# A helical minibinder against progesterone-induced-blocking factor 1-like

The binder covers a long, mostly helical surface where leucines and valines lie among charged side chains. This surface belongs to progesterone-induced-blocking factor 1-like from Sinocyclocheilus, and the sequence used may be a single domain of the protein.

Target: KQQVLRKQEMDTIMLRQKQLEETNRQLCDRAGDLRRSLRDLELSEEKYAELKELPEDKLTIPEYVAIRFYEVVTPLRALVTELQVKKSNLNEDLDSHRNQIRSLME

Starting binder, with 64 residues and two helices: MRRLIRLVERLPRLIERAFRLIRRYFRRRGSPGDPELEREIREAFRELMRSVREALRTAREMNA

A model of the two together, with the target as the first chain:
């Protein structure tokens, strides 16, 4: 009963992790397409820092999206890592329960 | 755990909405006279960032 709930949690986390990884890859692809479309906008670290200091209403939509993309990608990658940790912990719990059940049946 | 799963489940939809709005913007050649679409794009990224940060915070608390 408890083992079934943990299995369901692990399956849900695995599915969401894969979805987020694919979406993050698509975000990176979109950022590349955007940079190519903006030929006159080079997003060096210096330019990024400069644009980030401007108010939102001073940024064109392509500039705004380019800046916010990096601000989304970083915490999204961190979230994927945290889900990997949670998945690993759930796997350890499930293995421990399986070993306990196997031991009792022996 | 239920809260984290709900936050994570929302993220693909928020990302998809942002992509859809951006695609619409570029399809229209970024018409300068469409401030509603521009506002929608800015709001979509704000909501996405807020949700990702909340999910990350929640996940870290659970793994602490």
């Amino acid at each position: 009963k408890q083992q079934v709930l943990r299995k369901q949690e692990m399956d849900t986390i695995m599915l969401r992790q894969k979805q987020l990884e694919e979406t993050n890859r698509q975000l990176c692809d979109r950022a590349g397409d955007l940079r190519r479309s903006l030929r006159d906008l080079e997003l060096s670290e210096e330019k990024y820092a400069e644009l980030k200091e401007l108010p939102e209403d001073k940024l064109t939509i392509p500039e705004y999206v380019a800046i916010r993309f990096y601000e989304v990608v970083t915490p999204l990658r961190a979230l994927v890592t945290e889900l990997q940790v949670k998945k690993s912990n759930l796997n350890e719990d499930l293995d421990s329960h399986r070993n306990q059940i196997r031991s009792l049946m022996e | 755990m239920r809260r984290l799963i709900r936050l994570v489940e929302r993220l693909p939809r928020l990302i998809e909405r942002a992509f859809r709005l951006i695609r619409r913007y570029f399809r229209r050649r970024g018409s300068p006279g469409d401030p509603e679409l521009e506002r929608e794009i800015r709001e979509a990224f704000r909501e996405l960032m807020r949700s990702v940060r909340e999910a990350l915070r929640t996940a870290r608390e659970m793994n602490a």

All structures and outcomes here come from a structural model and have not been verified by experiment. Each candidate mutates the template, meaning the best binder so far, and is compared with it.

## Contacts along both helices

L4→A is predicted to be neutral. In binder helix 1, leucine rests against target L83, whereas alanine makes no lasting contact. That contact seems dispensable, and the template stays.

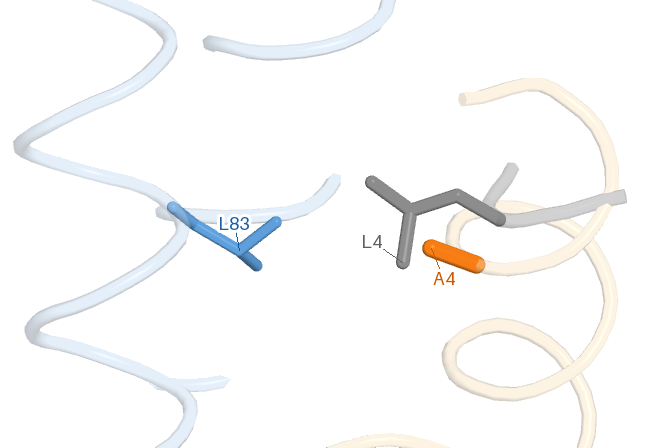
L4→A near target L83, with the old side chain gray, the new one orange and target residues blue. Dashes in these pictures mark polar contacts in a single prediction; the description keeps to bonds found in a majority of the models.

A55→V + N63→E comes out behind in the prediction. In helix 2, valine only grazes target L79, which alanine contacted. Glutamate gives up the asparagine's hydrogen bonds to target E82 and places a negative charge beside it. Repulsion is plausible, but either mutation could be responsible.

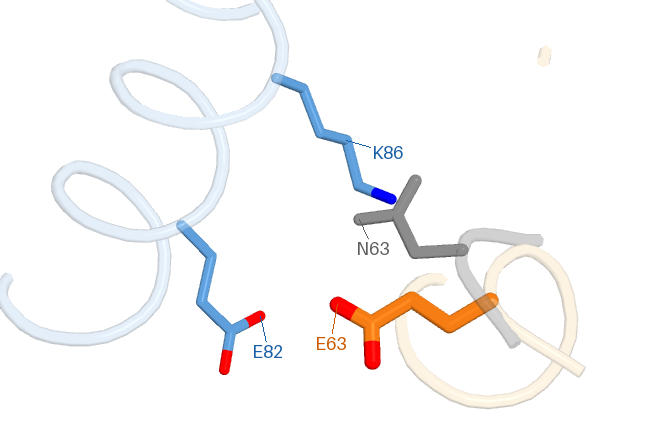
N63→E with target E82 and K86, the old binder laid onto the new pose.

F26→R + V52→F is predicted to destabilize the complex severely, and the model cannot place the binder reliably. In the template, F26 lies against target L34 and P62, and V52 against target P75 and L76. A charge at the first nonpolar site or extra bulk at the second could explain the loss.

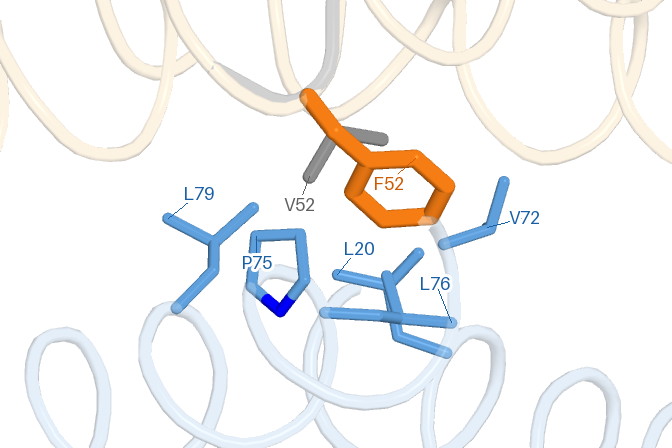
V52→F laid onto the earlier pose, among target L20, V72, P75, L76 and L79.

Y25→W + E38→V makes no appreciable difference to the prediction. Tryptophan covers target I61 and P62 as tyrosine did, and valine replaces glutamate against I61. The added nonpolar surface finds no new partners, and neither mutation is kept.

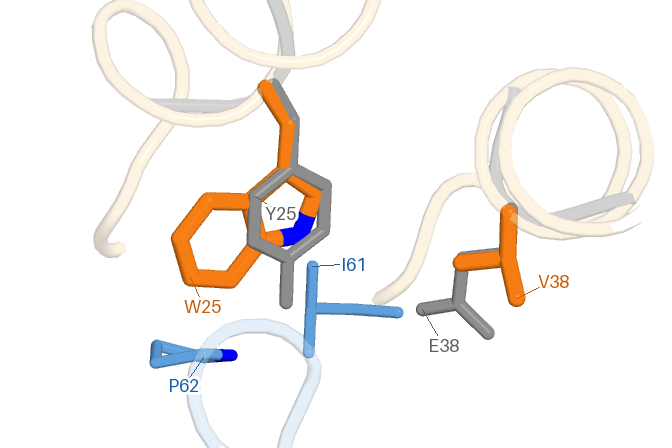
Y25→W + E38→V with target I61 and P62, the old binder laid onto the new pose.

## Helix 2 and the target surface from E56 to K86

F45→Y + M49→E is predicted to be beneficial. The pose shifts, and the binder's ring at 45 moves from target Y64 to V65 while staying against R68. Glutamate keeps methionine's contact with target V72 and adds a salt bridge to R68, which may outweigh its proximity to target E71. Both mutations enter the template.

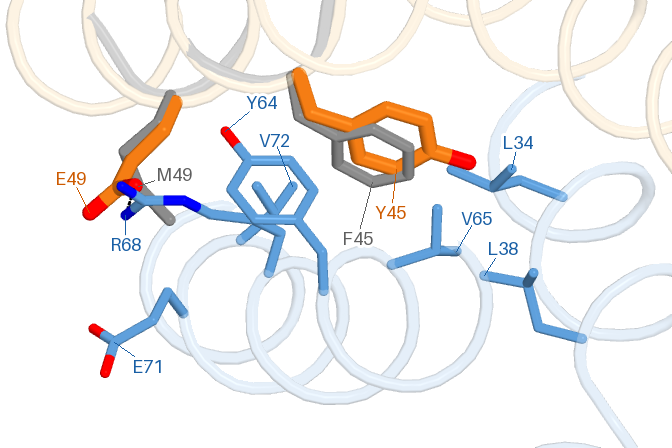
F45→Y + M49→E near target V65, R68, E71 and V72, the old binder laid onto the new pose.

With N63→F, the candidate is expected to be a weaker binder. Asparagine hydrogen-bonds to target E82, including its backbone, while phenylalanine simply lies against E82 and K86. A large nonpolar ring probably suits these charged neighbors poorly.

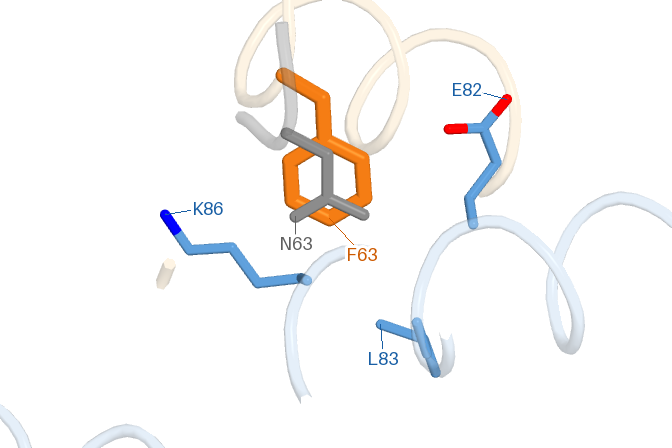
N63→F with target E82, L83 and K86, the old binder laid onto the new pose.

R53→K + A55→L falls far behind in the prediction, with no dependable binding arrangement. The template's R53 forms a salt bridge and a hydrogen bond with target E71 and touches P75, while its A55 meets target L79. Leucine may crowd that spot, although lysine's shorter reach could also contribute.

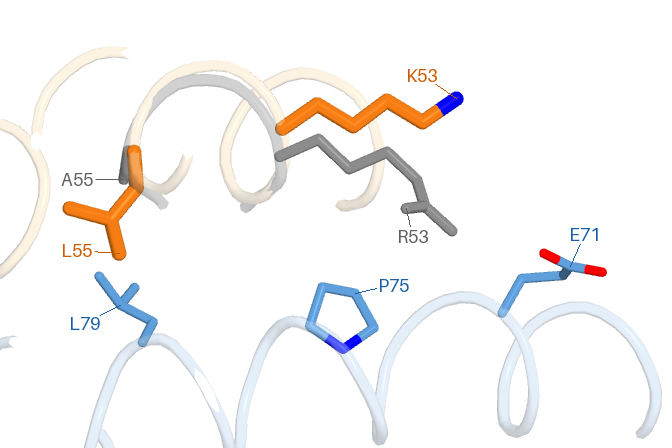
R53→K + A55→L laid onto the earlier pose, with target E71, P75 and L79.

E38→A + R42→I is predicted to be deleterious. Alanine still touches target I61. Isoleucine stays against target Y64, but loses arginine's contact with I61 and its hydrogen bonds to the target backbone at E56 and L59. Since its side chain cannot donate such bonds, position 42 is the likelier cause.

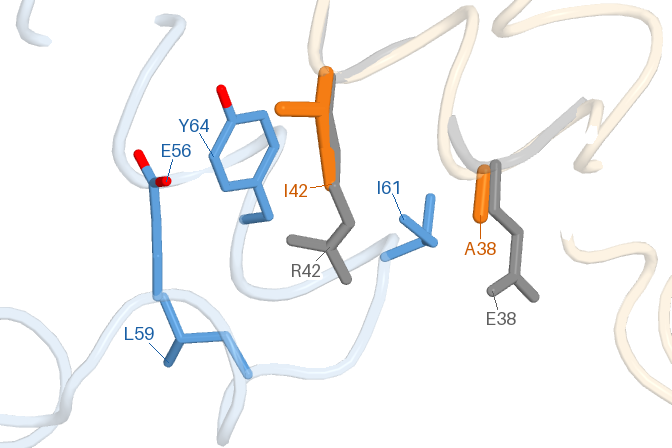
E38→A + R42→I with target E56, L59, I61 and Y64.

Y45→F comes out ahead in the prediction and is carried forward. Both rings contact target V65 and R68, so the hydroxyl apparently adds nothing useful. The new template differs from the start only by M49→E, which assigns the earlier gain to that glutamate.

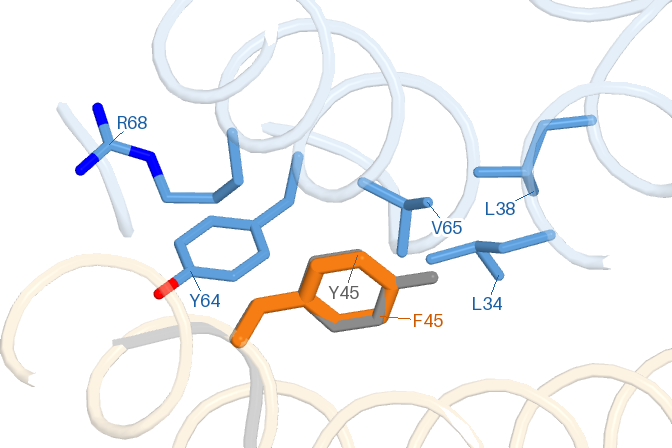
Y45→F among target L34, L38, Y64, V65 and R68.

## Helix 1 and the target surface from R16 to L38

P12→Q + E16→Q is predicted to stabilize the complex. Proline touched target Q26; the binder's Q12 retains that contact, reaches L27 and hydrogen-bonds to the backbone of T23. The binder's Q16 settles against target R30, which glutamate only brushed. Removing a proline may also steady the helix. Both mutations join the template, with their separate contributions unknown.

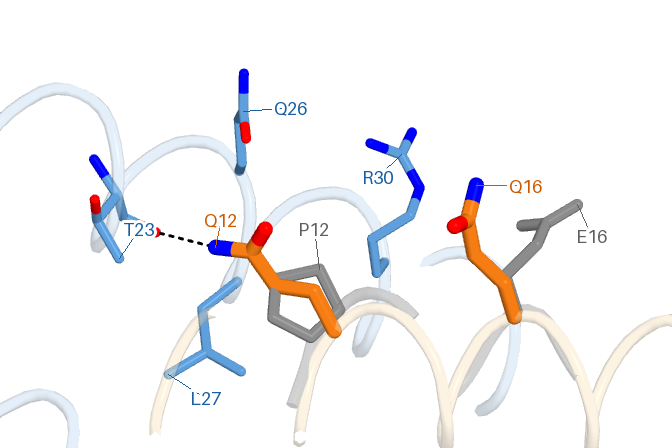
P12→Q + E16→Q with target T23, Q26, L27 and R30.

For I22→P + P35→E, the predicted effect is strongly deleterious. Isoleucine spans target L38 and V65, but proline keeps only V65. Binder position 35 has no persistent target contact before or after. Proline lacks a backbone amide hydrogen, so it probably disturbs helix 1 as well as shrinking the nonpolar contact.

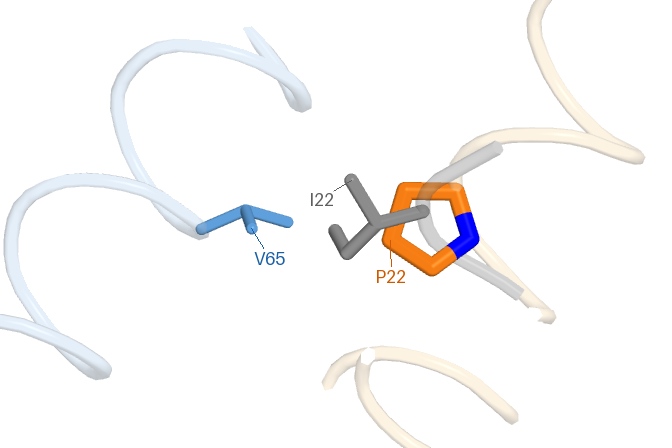
I22→P beside target V65, the old binder laid onto the new pose.

R2→H leaves the prediction essentially unchanged. Arginine lies against target R16, positive charge beside positive charge, and histidine forms a hydrogen bond there instead. The seemingly better pairing brings no clear gain at this end of the binder, and R2 stays.

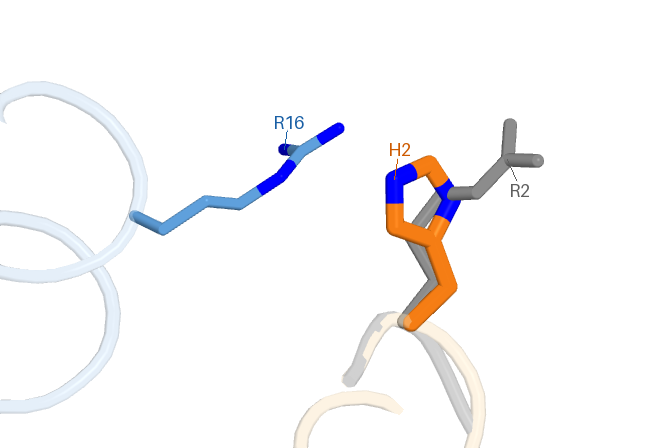
R2→H beside target R16.

L4→M + L11→K is expected to give a much weaker binder, for which the model settles on no trustworthy pose. The template's L4 contacts target L83, and its L11 contacts target L27. Position 4 tolerated alanine earlier, so suspicion falls on the lysine, which would bring a charge to a leucine surface.

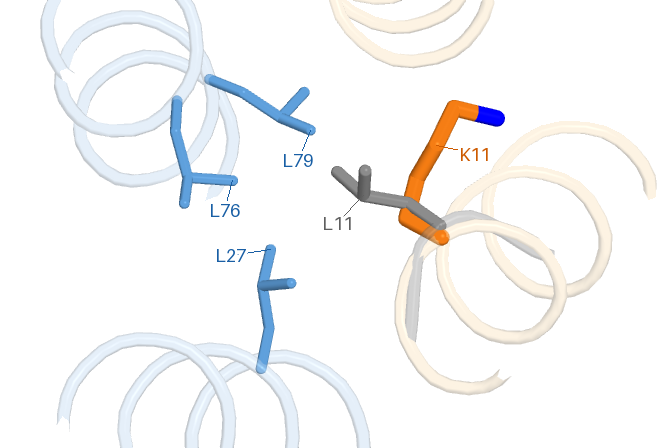
L11→K with target L27, L76 and L79.

I15→W + Y25→F is predicted to destabilize the complex markedly. Phenylalanine preserves tyrosine's contacts with target I61 and P62. Tryptophan keeps isoleucine's contacts with target R30, A31 and L34, adding L76 and a hydrogen bond to the R30 backbone. However, binder V8, A18 and I22 each lose a leucine partner, suggesting that the large ring disturbs the surrounding fit.

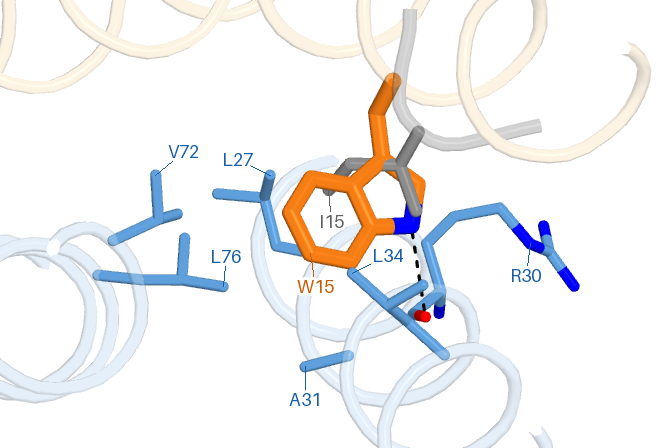
I15→W among target L27, R30, A31, L34, V72 and L76.

Q12→R + A18→E comes out well behind in the prediction. The pose shifts, and arginine merely skims target R30, giving up glutamine's contacts with T23, Q26 and L27. Glutamate loses alanine's contact with target L34. Either new charge could be at fault, one being near an arginine and the other at a nonpolar site.

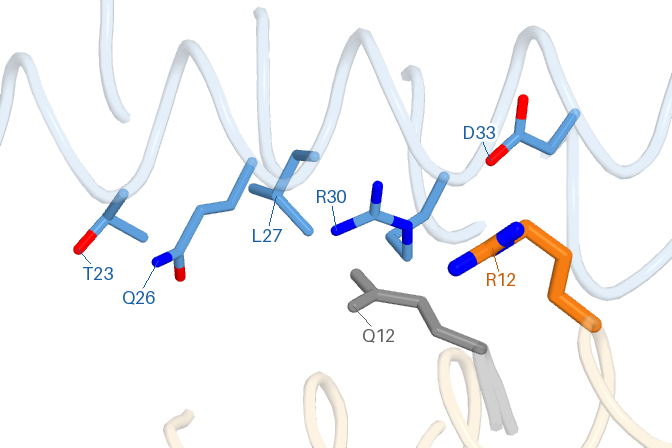
Q12→R with target T23, Q26, L27, R30 and D33.

## Polar and nonpolar sites on helix 2

E38→N + N63→T is predicted to be neutral, leaving the template in place. Asparagine touches target I61 as glutamate did. Threonine makes only faint contact with target E82 and K86 and loses the hydrogen bonds to E82. Those bonds thus appear optional, and the earlier setbacks involving position 63 may owe more to added charge or bulk.

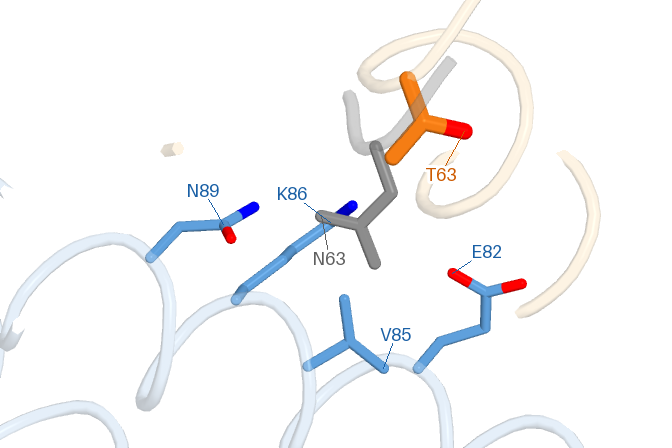
N63→T near target E82, V85, K86 and N89.

With E49→K, predicted binding is far weaker. Lysine forms a salt bridge with target E71, but gives up glutamate's bridge to R68 and its contact with V72. The salt bridges are apparently not interchangeable: at this position glutamate does better than either methionine or lysine, consistent with R68 being the more valuable partner.

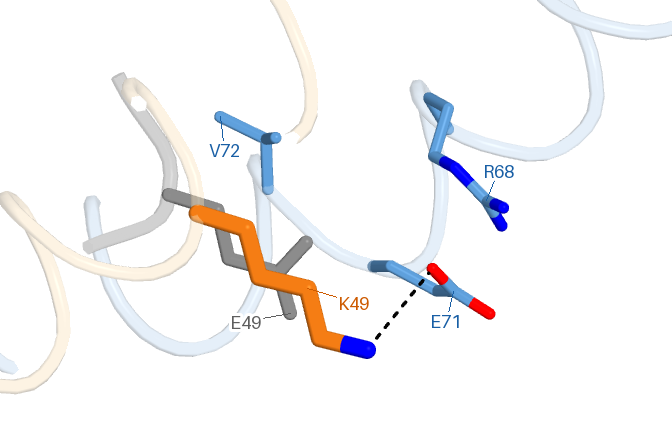
E49→K with target R68, E71 and V72.

F45→I + R46→V is predicted to be highly deleterious. Isoleucine retains phenylalanine's contacts with target V65 and R68 and adds Y64 and F69, while binder position 46 hardly reaches Y64 in either form. These local contacts do not explain the loss. Helix 1 does lose contacts with target L27, R30 and L34, so the binder may sit differently, and two β-branched residues could also weaken helix 2.

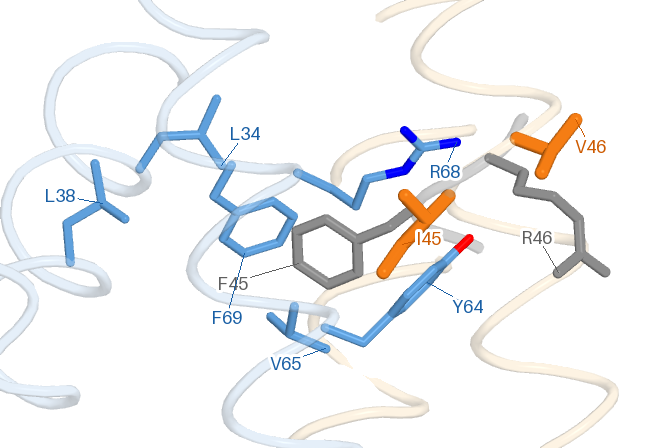
F45→I + R46→V near target L34, L38, Y64, V65, R68 and F69.

## The whole interface

The best design carries P12→Q + E16→Q + M49→E. It comes out far ahead of the start in the prediction, and its interface is modelled with confidence.

Final binder: MRRLIRLVERLQRLIQRAFRLIRRYFRRRGSPGDPELEREIREAFRELERSVREALRTAREMNA

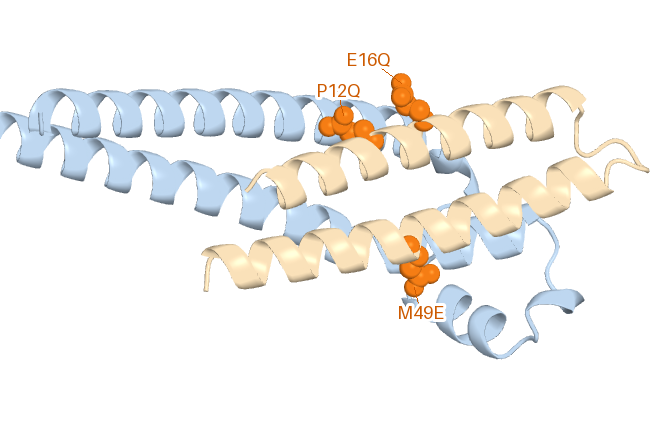
The final complex, with the target pale blue, the binder pale orange and side chains that differ from the start as orange spheres.

The predictions favor a nonpolar face on helix 1, with binder L11, I15, A18, I22 and F26 following target L27, L34, L38 and L41. On helix 2, they favor phenylalanine at 45 against target V65 and R68, and compact residues at 52 and 55 against target L76 and L79. Most of this evidence comes from paired mutations, so individual preferences are tentative.

Among polar contacts, the clearest preference is for glutamate at binder position 49, facing target R68. The predictions also favor the glutamine pair at 12 and 16, beside target T23 and R30, and probably arginine at 42, bonded to the target backbone. Binder positions 2, 4 and 38 appear more forgiving, and 63 accepts a small, uncharged polar residue.

The modelled outcomes argue against new charges on the nonpolar face, extra bulk at 15, 52, 55 or 63, proline within helix 1, and lysine at 49.